# Interface mutations in an antibody Fv against Helicobacter acylphosphatase

The surface of Helicobacter acylphosphatase covered by this antibody Fv comprised the N-terminus, one face of a helix, and a neighbouring strand with the loop that follows it. All structures and outcomes below were computed by structure prediction, not measured, and real binding may differ.

Target sequence: MIKTLKIKVTGKVQGVGYRKFSKAKADALKITGWSKNLSDGSVEIYAQGDGVHLENFLSLLKTGPIKAQVEDVKFETIADQNFSHFEILE

Starting design: VH: EVQLVQSGAEVKKPGASVKVSCKASGYTFTIGHMHWVRQAPGQGLEWIGGIYPKSGYTIYRRKFQGRVTMTADTSTSTVYMELSSLRSEDTAVYYCARDTYSAFGYWGQGTLVTVSS VL: DVQVTQSPSSLSASVGDRVTITCRSSQSLNSLLFRNLLSWYLHKPGKAPQLLIYAASKRASGVPDRFSGSGSGTDFTLTISSLQPEDFATYYCMQIYLDTATFGQGTKVEIK

Predicted structure:
Amino acid sequence: MIKTLKIKVTGKVQGVGYRKFSKAKADALKITGWSKNLSDGSVEIYAQGDGVHLENFLSLLKTGPIKAQVEDVKFETIADQNFSHFEILE
Amino acid sequence: EVQLVQSGAEVKKPGASVKVSCKASGYTFTIGHMHWVRQAPGQGLEWIGGIYPKSGYTIYRRKFQGRVTMTADTSTSTVYMELSSLRSEDTAVYYCARDTYSAFGYWGQGTLVTVSS
Amino acid sequence: DVQVTQSPSSLSASVGDRVTITCRSSQSLNSLLFRNLLSWYLHKPGKAPQLLIYAASKRASGVPDRFSGSGSGTDFTLTISSLQPEDFATYYCMQIYLDTATFGQGTKVEIK
């Protein structure tokens, strides 16, 4: 089943290649959506895809890229949206 | 306002098929899943399967695999459930339900299907 | 297959009582996503089911705050803090696991 998640990643996660990491993993898992830096220092991610692939994606987000220090990954299930690909939002 | 309006009651003989419709309005039909749930007399709710209208992808509960077919018509915002090789134990009220947040937030009014000789 | 068991099967209660219904899944999950995909429904004869709680603990729109849900993984609870006349109904939990949904057997709440 297709599911859509709203995700918030906290920690040392901006300026460390986190959004590029998230896009690379999302593309590999056929996940659509976007990633964006928030003003509070967190990364916000909307991710839509197969539930099993999203489970794997969440695990990868908890690790992050080498330069990141991920403190927490929180998420909630939200209504599906119209995404065609995964993009980095500035 | 989200509404799911189902087709009317059906009376069928054993071995026949029934096709129940569910017309959706008040939301973007291609967003989210539609599910079918039944309740036989004196029994609990039973999930039959679901369809993703955008792609037509379906998942059926194993017990119904081979007897159920779900389809979606995006031009009319309508989903259909067809159940074949009917038996008396298929007598039930059949509901369509919209998946919201991995839960069934909106339900049709139900369609009584009676299978009798 | 996943089995979802509700307890009790039925109960008798008076208006104003605190009511607790439990739901247990046969799947013990080490899942981040699926561990909380449990919902609660109210169902009265002749009416469509009504969603009360989703994601284990979140109240659906328009549902009174006397309804609350808790738990994760395999054990979940629906609580009605002060039973009202309109709350006499059958209650169902439903778990989503992978691509399937499974309802509990139901709990009938009857007037004493």

Numbering is sequential along each chain. Antibody residues carry the prefix HC (heavy chain) or LC (light chain), and residues without a prefix belong to the target.

In the starting model, HC H33, HC H35 and HC W47 surrounded M1, while HC Y52 lay against I2 and HC I31 against D80 and N82. CDR-L1 ran along the helix and hydrogen-bonded to E55, and LC K58 formed a salt bridge with E76. Every mutant carried two mutations, so each outcome belongs to the pair.

## 1. HC G105→A and LC N36→L

HC G105→A with LC N36→L was predicted to improve binding over the starting design, and both were carried forward. In CDR-L1, the asparagine had made no lasting target contact, whereas leucine rested against F75, plausibly because an aliphatic side chain suits an aromatic ring. HC 105, in CDR-H3, stayed off the target, and the backbone of HC G32 lost its hydrogen bond to D80.

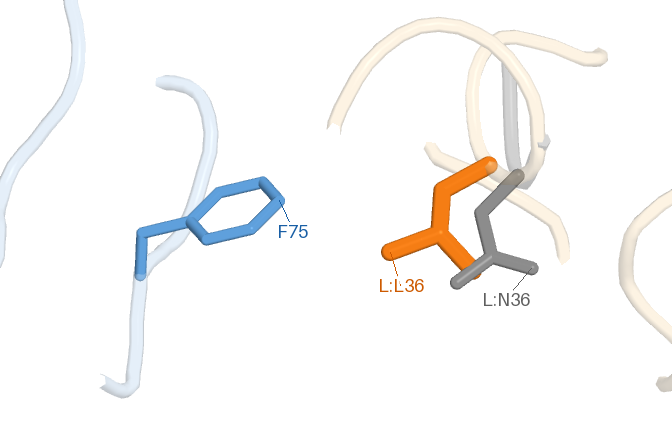
LC N36→L beside F75, with the old side chain gray, the new one orange and the target blue. Dashes in these pictures mark polar contacts in a single prediction; only those that persist from model to model count as bonds in the text.

## 2. LC D99→V and LC T100→L

The CDR-L3 mutations LC D99→V and LC T100→L scored far below the best design so far. The aspartate had hydrogen-bonded to the backbone of M1, which the threonine only grazed. The mutant could not be placed reliably. Valine removed a negative charge near D50, but losing the hydrogen bond may have outweighed that relief.

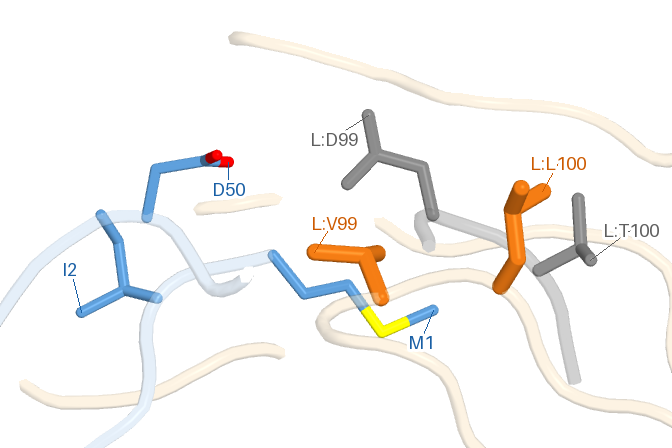
LC D99→V and LC T100→L overlaid on the earlier pose, with M1, I2 and D50.

## 3. HC D99→F and LC L36→V

Combining HC D99→F with LC L36→V was expected to reduce affinity sharply. The CDR-H3 aspartate had only brushed M1, and the leucine had lain against F75. No dependable complex emerged, but phenylalanine might have crowded the target's N-terminus, and valine might have fallen short of F75.

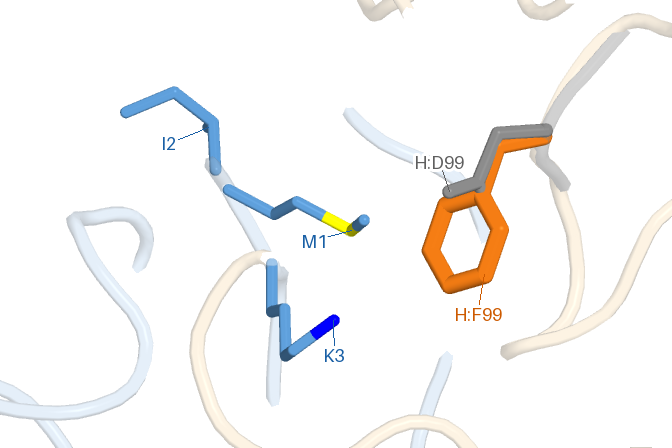
HC D99→F overlaid on the earlier pose, with M1, I2 and K3.

## 4. LC S31→N and LC A55→L

LC S31→N with LC A55→L was predicted to impair binding. In CDR-L1, asparagine still met E55 but lacked the serine's hydrogen bond, while in CDR-L2 leucine skimmed T77 as alanine had. Elsewhere, HC I31 lost N82, HC W47 lost M1, and HC Y101 lost its backbone hydrogen bond to T77. These scattered losses suggested a shift in how the Fv sat.

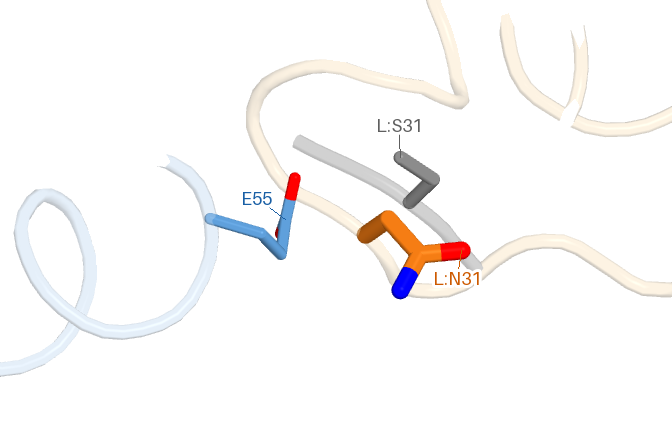
LC S31→N beside E55.

## 5. LC N30→Y and LC L33→F

Together, LC N30→Y and LC L33→F were predicted to destabilize the complex severely. The asparagine had been marginal to E55, but the leucine had nestled among L5, G51 and F75, its backbone hydrogen-bonded to E55. The mutant's placement was uncertain; a rigid ring may have been too bulky for that recess.

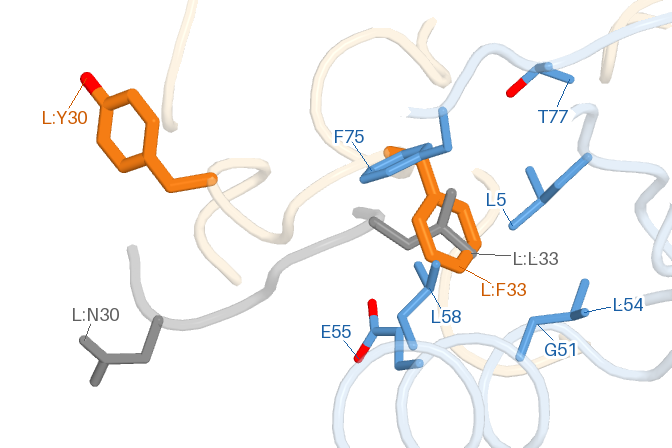
LC L33→F and LC N30→Y with target residues including L5, G51, E55 and F75.

## 6. LC L37→E and LC L98→M

The mutant bearing LC L37→E and LC L98→M scored far below the best design so far. Glutamate kept the CDR-L1 contact with K3 and added a salt bridge, while methionine in CDR-L3 gave up a faint contact with V52. LC L33 gained packing against E55, but HC W47 lost M1 and LC F34 lost G51. The new ion pair may not have repaid the cost of stripping water from a carboxylate.

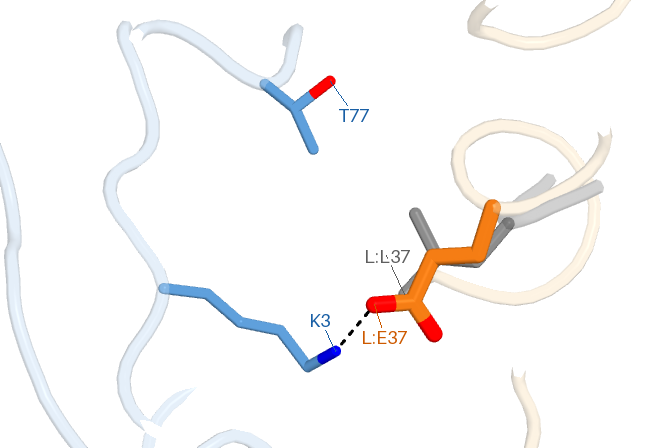
LC L37→E with K3 and T77.

## 7. HC D99→P and LC L36→I

HC D99→P with LC L36→I was predicted to diminish binding greatly. Aspartate had grazed M1 and leucine had covered F75, but their replacements could not be located with confidence. Proline may have distorted CDR-H3, or β-branched isoleucine may have fitted F75 poorly. Mutant 3 altered the same positions, so their effects remained entangled.

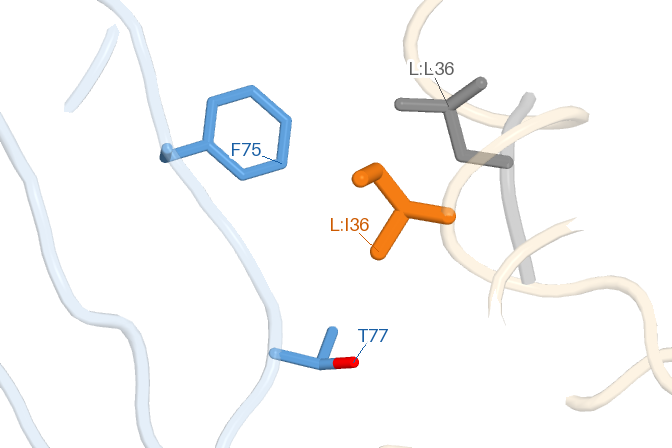
LC L36→I overlaid on the earlier pose, with F75 and T77.

## 8. HC Y52→S and LC L37→Y

Introducing HC Y52→S and LC L37→Y was expected to reduce affinity substantially. The CDR-H2 tyrosine had lain against I2 and the leucine against K3. No trustworthy arrangement was found, perhaps because serine left I2 uncovered or the new tyrosine crowded K3.

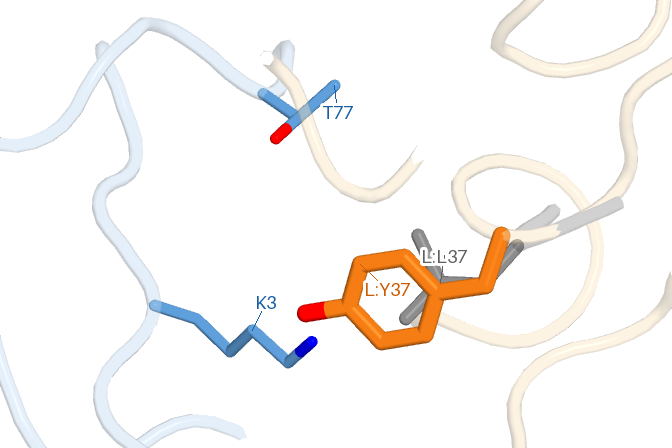
LC L37→Y with K3 and T77.

## 9. LC Y54→T and LC A55→L

The framework mutation LC Y54→T, paired with LC A55→L, was predicted to impair binding severely. Threonine lost the tyrosine's slight contact with T77, while leucine engaged T77 more fully than alanine had. HC Y101 lost both its packing and its backbone hydrogen bond there, suggesting competition for the same residue, and LC L36 left F75. A new hydrogen bond from HC K54 to the F83 backbone and contact between LC L32 and F75 evidently did not compensate.

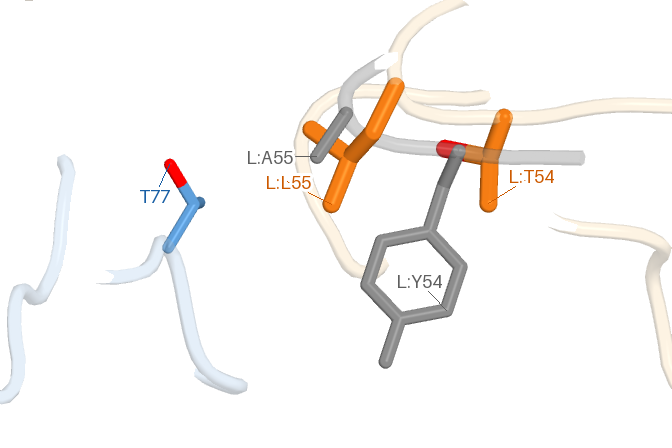
LC A55→L and LC Y54→T beside T77.

## 10. HC H33→S and LC S31→G

With HC H33→S and LC S31→G, the Fv scored far below the best design so far. The CDR-H1 histidine had contacted M1 and I2 and hydrogen-bonded to the I2 backbone, and LC S31 had bonded to E55. Shortening both side chains probably removed support at separate parts of the site, although the resulting model was too uncertain to confirm this.

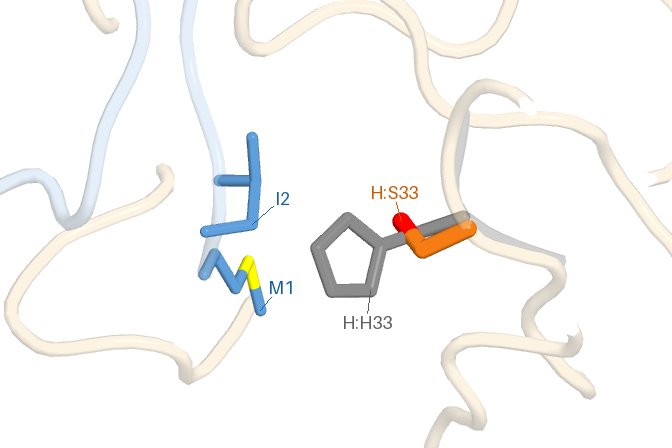
HC H33→S overlaid on the earlier pose, with M1 and I2.

## 11. HC Y52→I and LC T100→F

HC Y52→I with LC T100→F was predicted to destabilize the complex greatly. The tyrosine had covered I2 and the threonine had scarcely reached M1; the new contacts could not be assigned. Isoleucine, like serine in mutant 8, may have been a poor substitute for a broad ring, though crowding by phenylalanine was also possible.

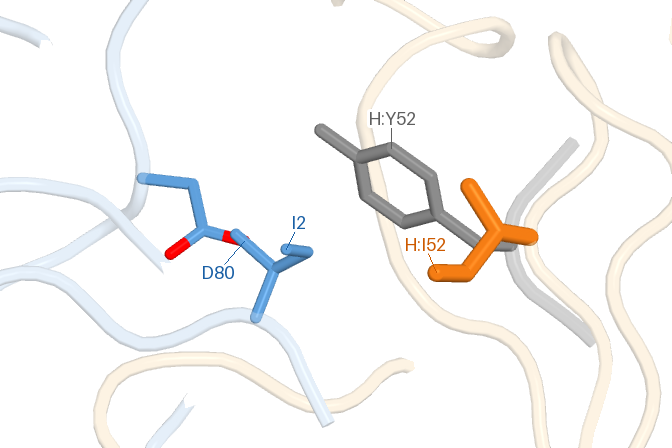
HC Y52→I overlaid on the earlier pose, with I2 and D80.

## 12. HC K54→G and LC L33→I

The pair HC K54→G and LC L33→I was expected to enhance affinity, and both were retained. Isoleucine kept L5, F75 and the backbone hydrogen bond to E55, and exchanged G51 for packing against L54, E55 and L58. Its shape seemed to suit the hydrophobic recess between helix and strands. Glycine in CDR-H2 surrendered only glancing contacts with N82 and F83. In addition, HC Y52 hydrogen-bonded to D80, LC L32 reached F75 and LC F34 reached K3.

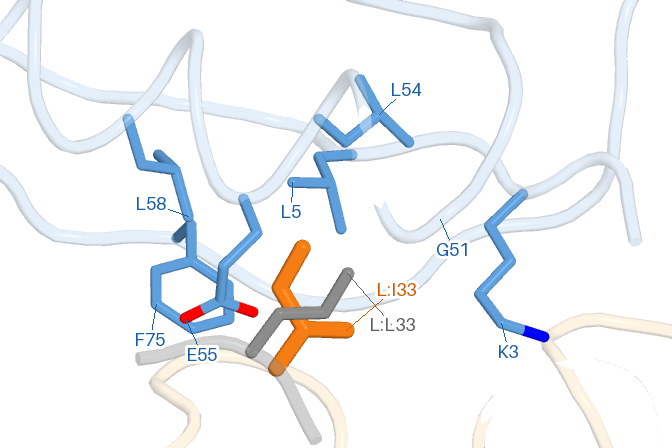
LC L33→I with target residues including L5, L54, E55, L58 and F75.

## 13. HC H33→Y and HC S102→W

HC H33→Y with HC S102→W was predicted to diminish binding sharply relative to mutant 12. The histidine had touched M1 and hydrogen-bonded to the I2 backbone, and the CDR-H3 serine had bonded to K3. No reliable complex was obtained, possibly because larger rings could not reproduce these close polar contacts.

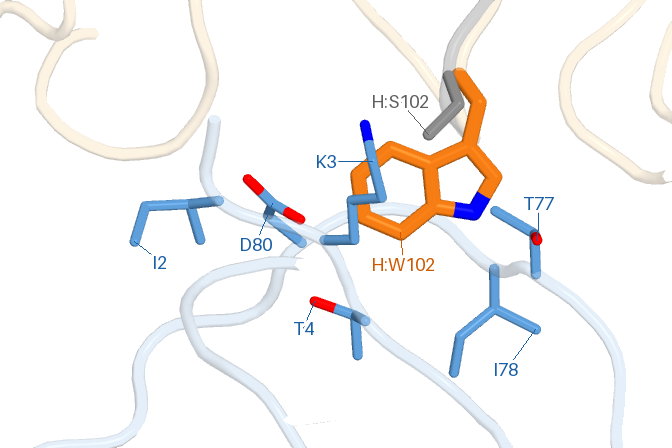
HC S102→W overlaid on the earlier pose, with target residues including I2, K3, T77 and I78.

## 14. HC I31→T and HC H33→Y

The CDR-H1 mutations HC I31→T and HC H33→Y scored far below the best design so far. Isoleucine had spanned D80, Q81 and N82, and histidine had held M1 and I2. The mutant's position was unresolved, as in mutants 10 and 13, which also replaced HC H33. This suggested a need for the histidine, although it was never changed alone.

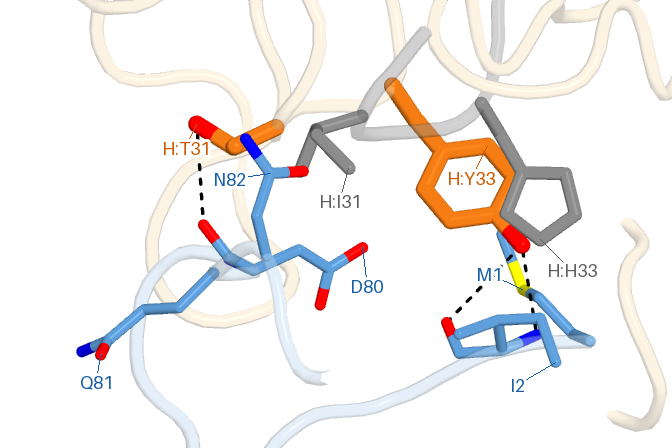
HC I31→T and HC H33→Y with M1, I2, D80, Q81 and N82.

## 15. HC S55→N and LC S31→H

HC S55→N with LC S31→H was predicted to boost binding, and this mutant became the best design so far. HC 55, in CDR-H2, had no persistent target contact before or after. Histidine lay against E55 without the serine's hydrogen bond, which therefore appeared dispensable. LC F34 gained contact with V52 and E55 and a backbone hydrogen bond to E55, while LC L32 lost packing against E55 and F75. CDR-L1 may thus have settled more favourably on the helix.

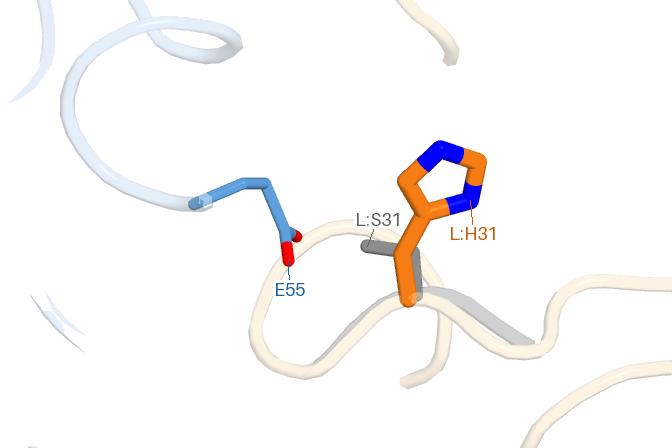
LC S31→H beside E55.

## 16. LC I33→L and LC L36→N

Restoring the starting residues through LC I33→L and LC L36→N was expected to reduce affinity greatly. Leucine contacted K3 and G51 but no longer L58, and asparagine let go of F75. HC W47 lost M1, HC T100 lost A79, and HC Y101 lost its backbone hydrogen bond to T77. There were also gains: HC H33 met I2, LC L32 met F75, and LC H31 hydrogen-bonded to E55. The result supported the joint value of LC I33 and LC L36 without separating them.

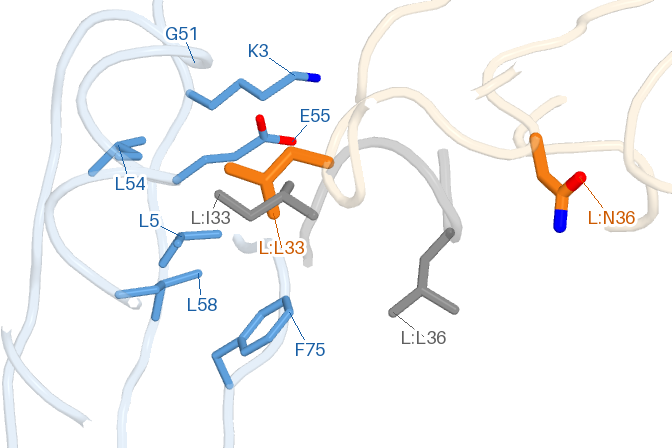
LC I33→L and LC L36→N with target residues including K3, G51, L58 and F75.

## 17. HC I31→N and LC L98→Y

The combination of HC I31→N and LC L98→Y scored below the best design so far. Asparagine kept D80 but lost Q81 and N82, while HC G32 regained its backbone hydrogen bond to D80. Tyrosine settled against V52, where leucine had only brushed V52 and M1. Reduced coverage of the target loop may have outweighed these gains.

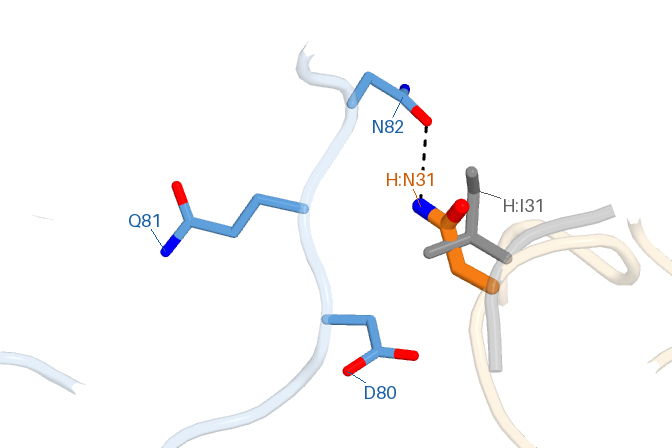
HC I31→N with D80, Q81 and N82.

## The final design and the preferences of the target

Mutant 15 was the best overall, scoring far above the start with a confidently predicted interface. It carried HC K54→G, HC S55→N, HC G105→A, LC S31→H, LC L33→I and LC N36→L.

Final design: VH: EVQLVQSGAEVKKPGASVKVSCKASGYTFTIGHMHWVRQAPGQGLEWIGGIYPGNGYTIYRRKFQGRVTMTADTSTSTVYMELSSLRSEDTAVYYCARDTYSAFAYWGQGTLVTVSS VL: DVQVTQSPSSLSASVGDRVTITCRSSQSLNHLIFRLLLSWYLHKPGKAPQLLIYAASKRASGVPDRFSGSGSGTDFTLTISSLQPEDFATYYCMQIYLDTATFGQGTKVEIK

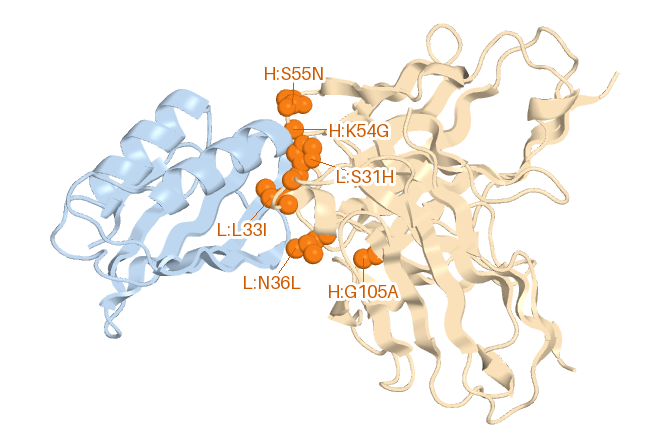
The final complex, with the target pale blue, the binder pale orange and side chains that differ from the start as orange spheres.

Along the helix and adjoining strands, the predictions favoured a largely hydrophobic CDR-L1: isoleucine at LC 33 among L5, L54, L58 and F75, leucine at LC 36 against F75, and leucine at LC 37 along K3. E55 was held by backbone hydrogen bonds from LC L32, LC I33 and LC F34, with histidine at LC 31 alongside.

At the target's N-terminus, they favoured histidine at HC 33 and aspartate at LC 99 to hydrogen-bond to the backbone, and tyrosine at HC 52 to cover I2. Isoleucine at HC 31 suited the loop from D80 to N82, and HC Y101 secured T77.

Although pairing left individual effects uncertain, the predictions argued against replacing these residues or HC D99, placing large rings at LC 33, LC 37, LC 100 or HC 102, and putting leucine at LC 55. Overall, they favoured closely fitting aliphatic side chains and intact backbone hydrogen bonds over indiscriminate bulk or an added salt bridge to K3.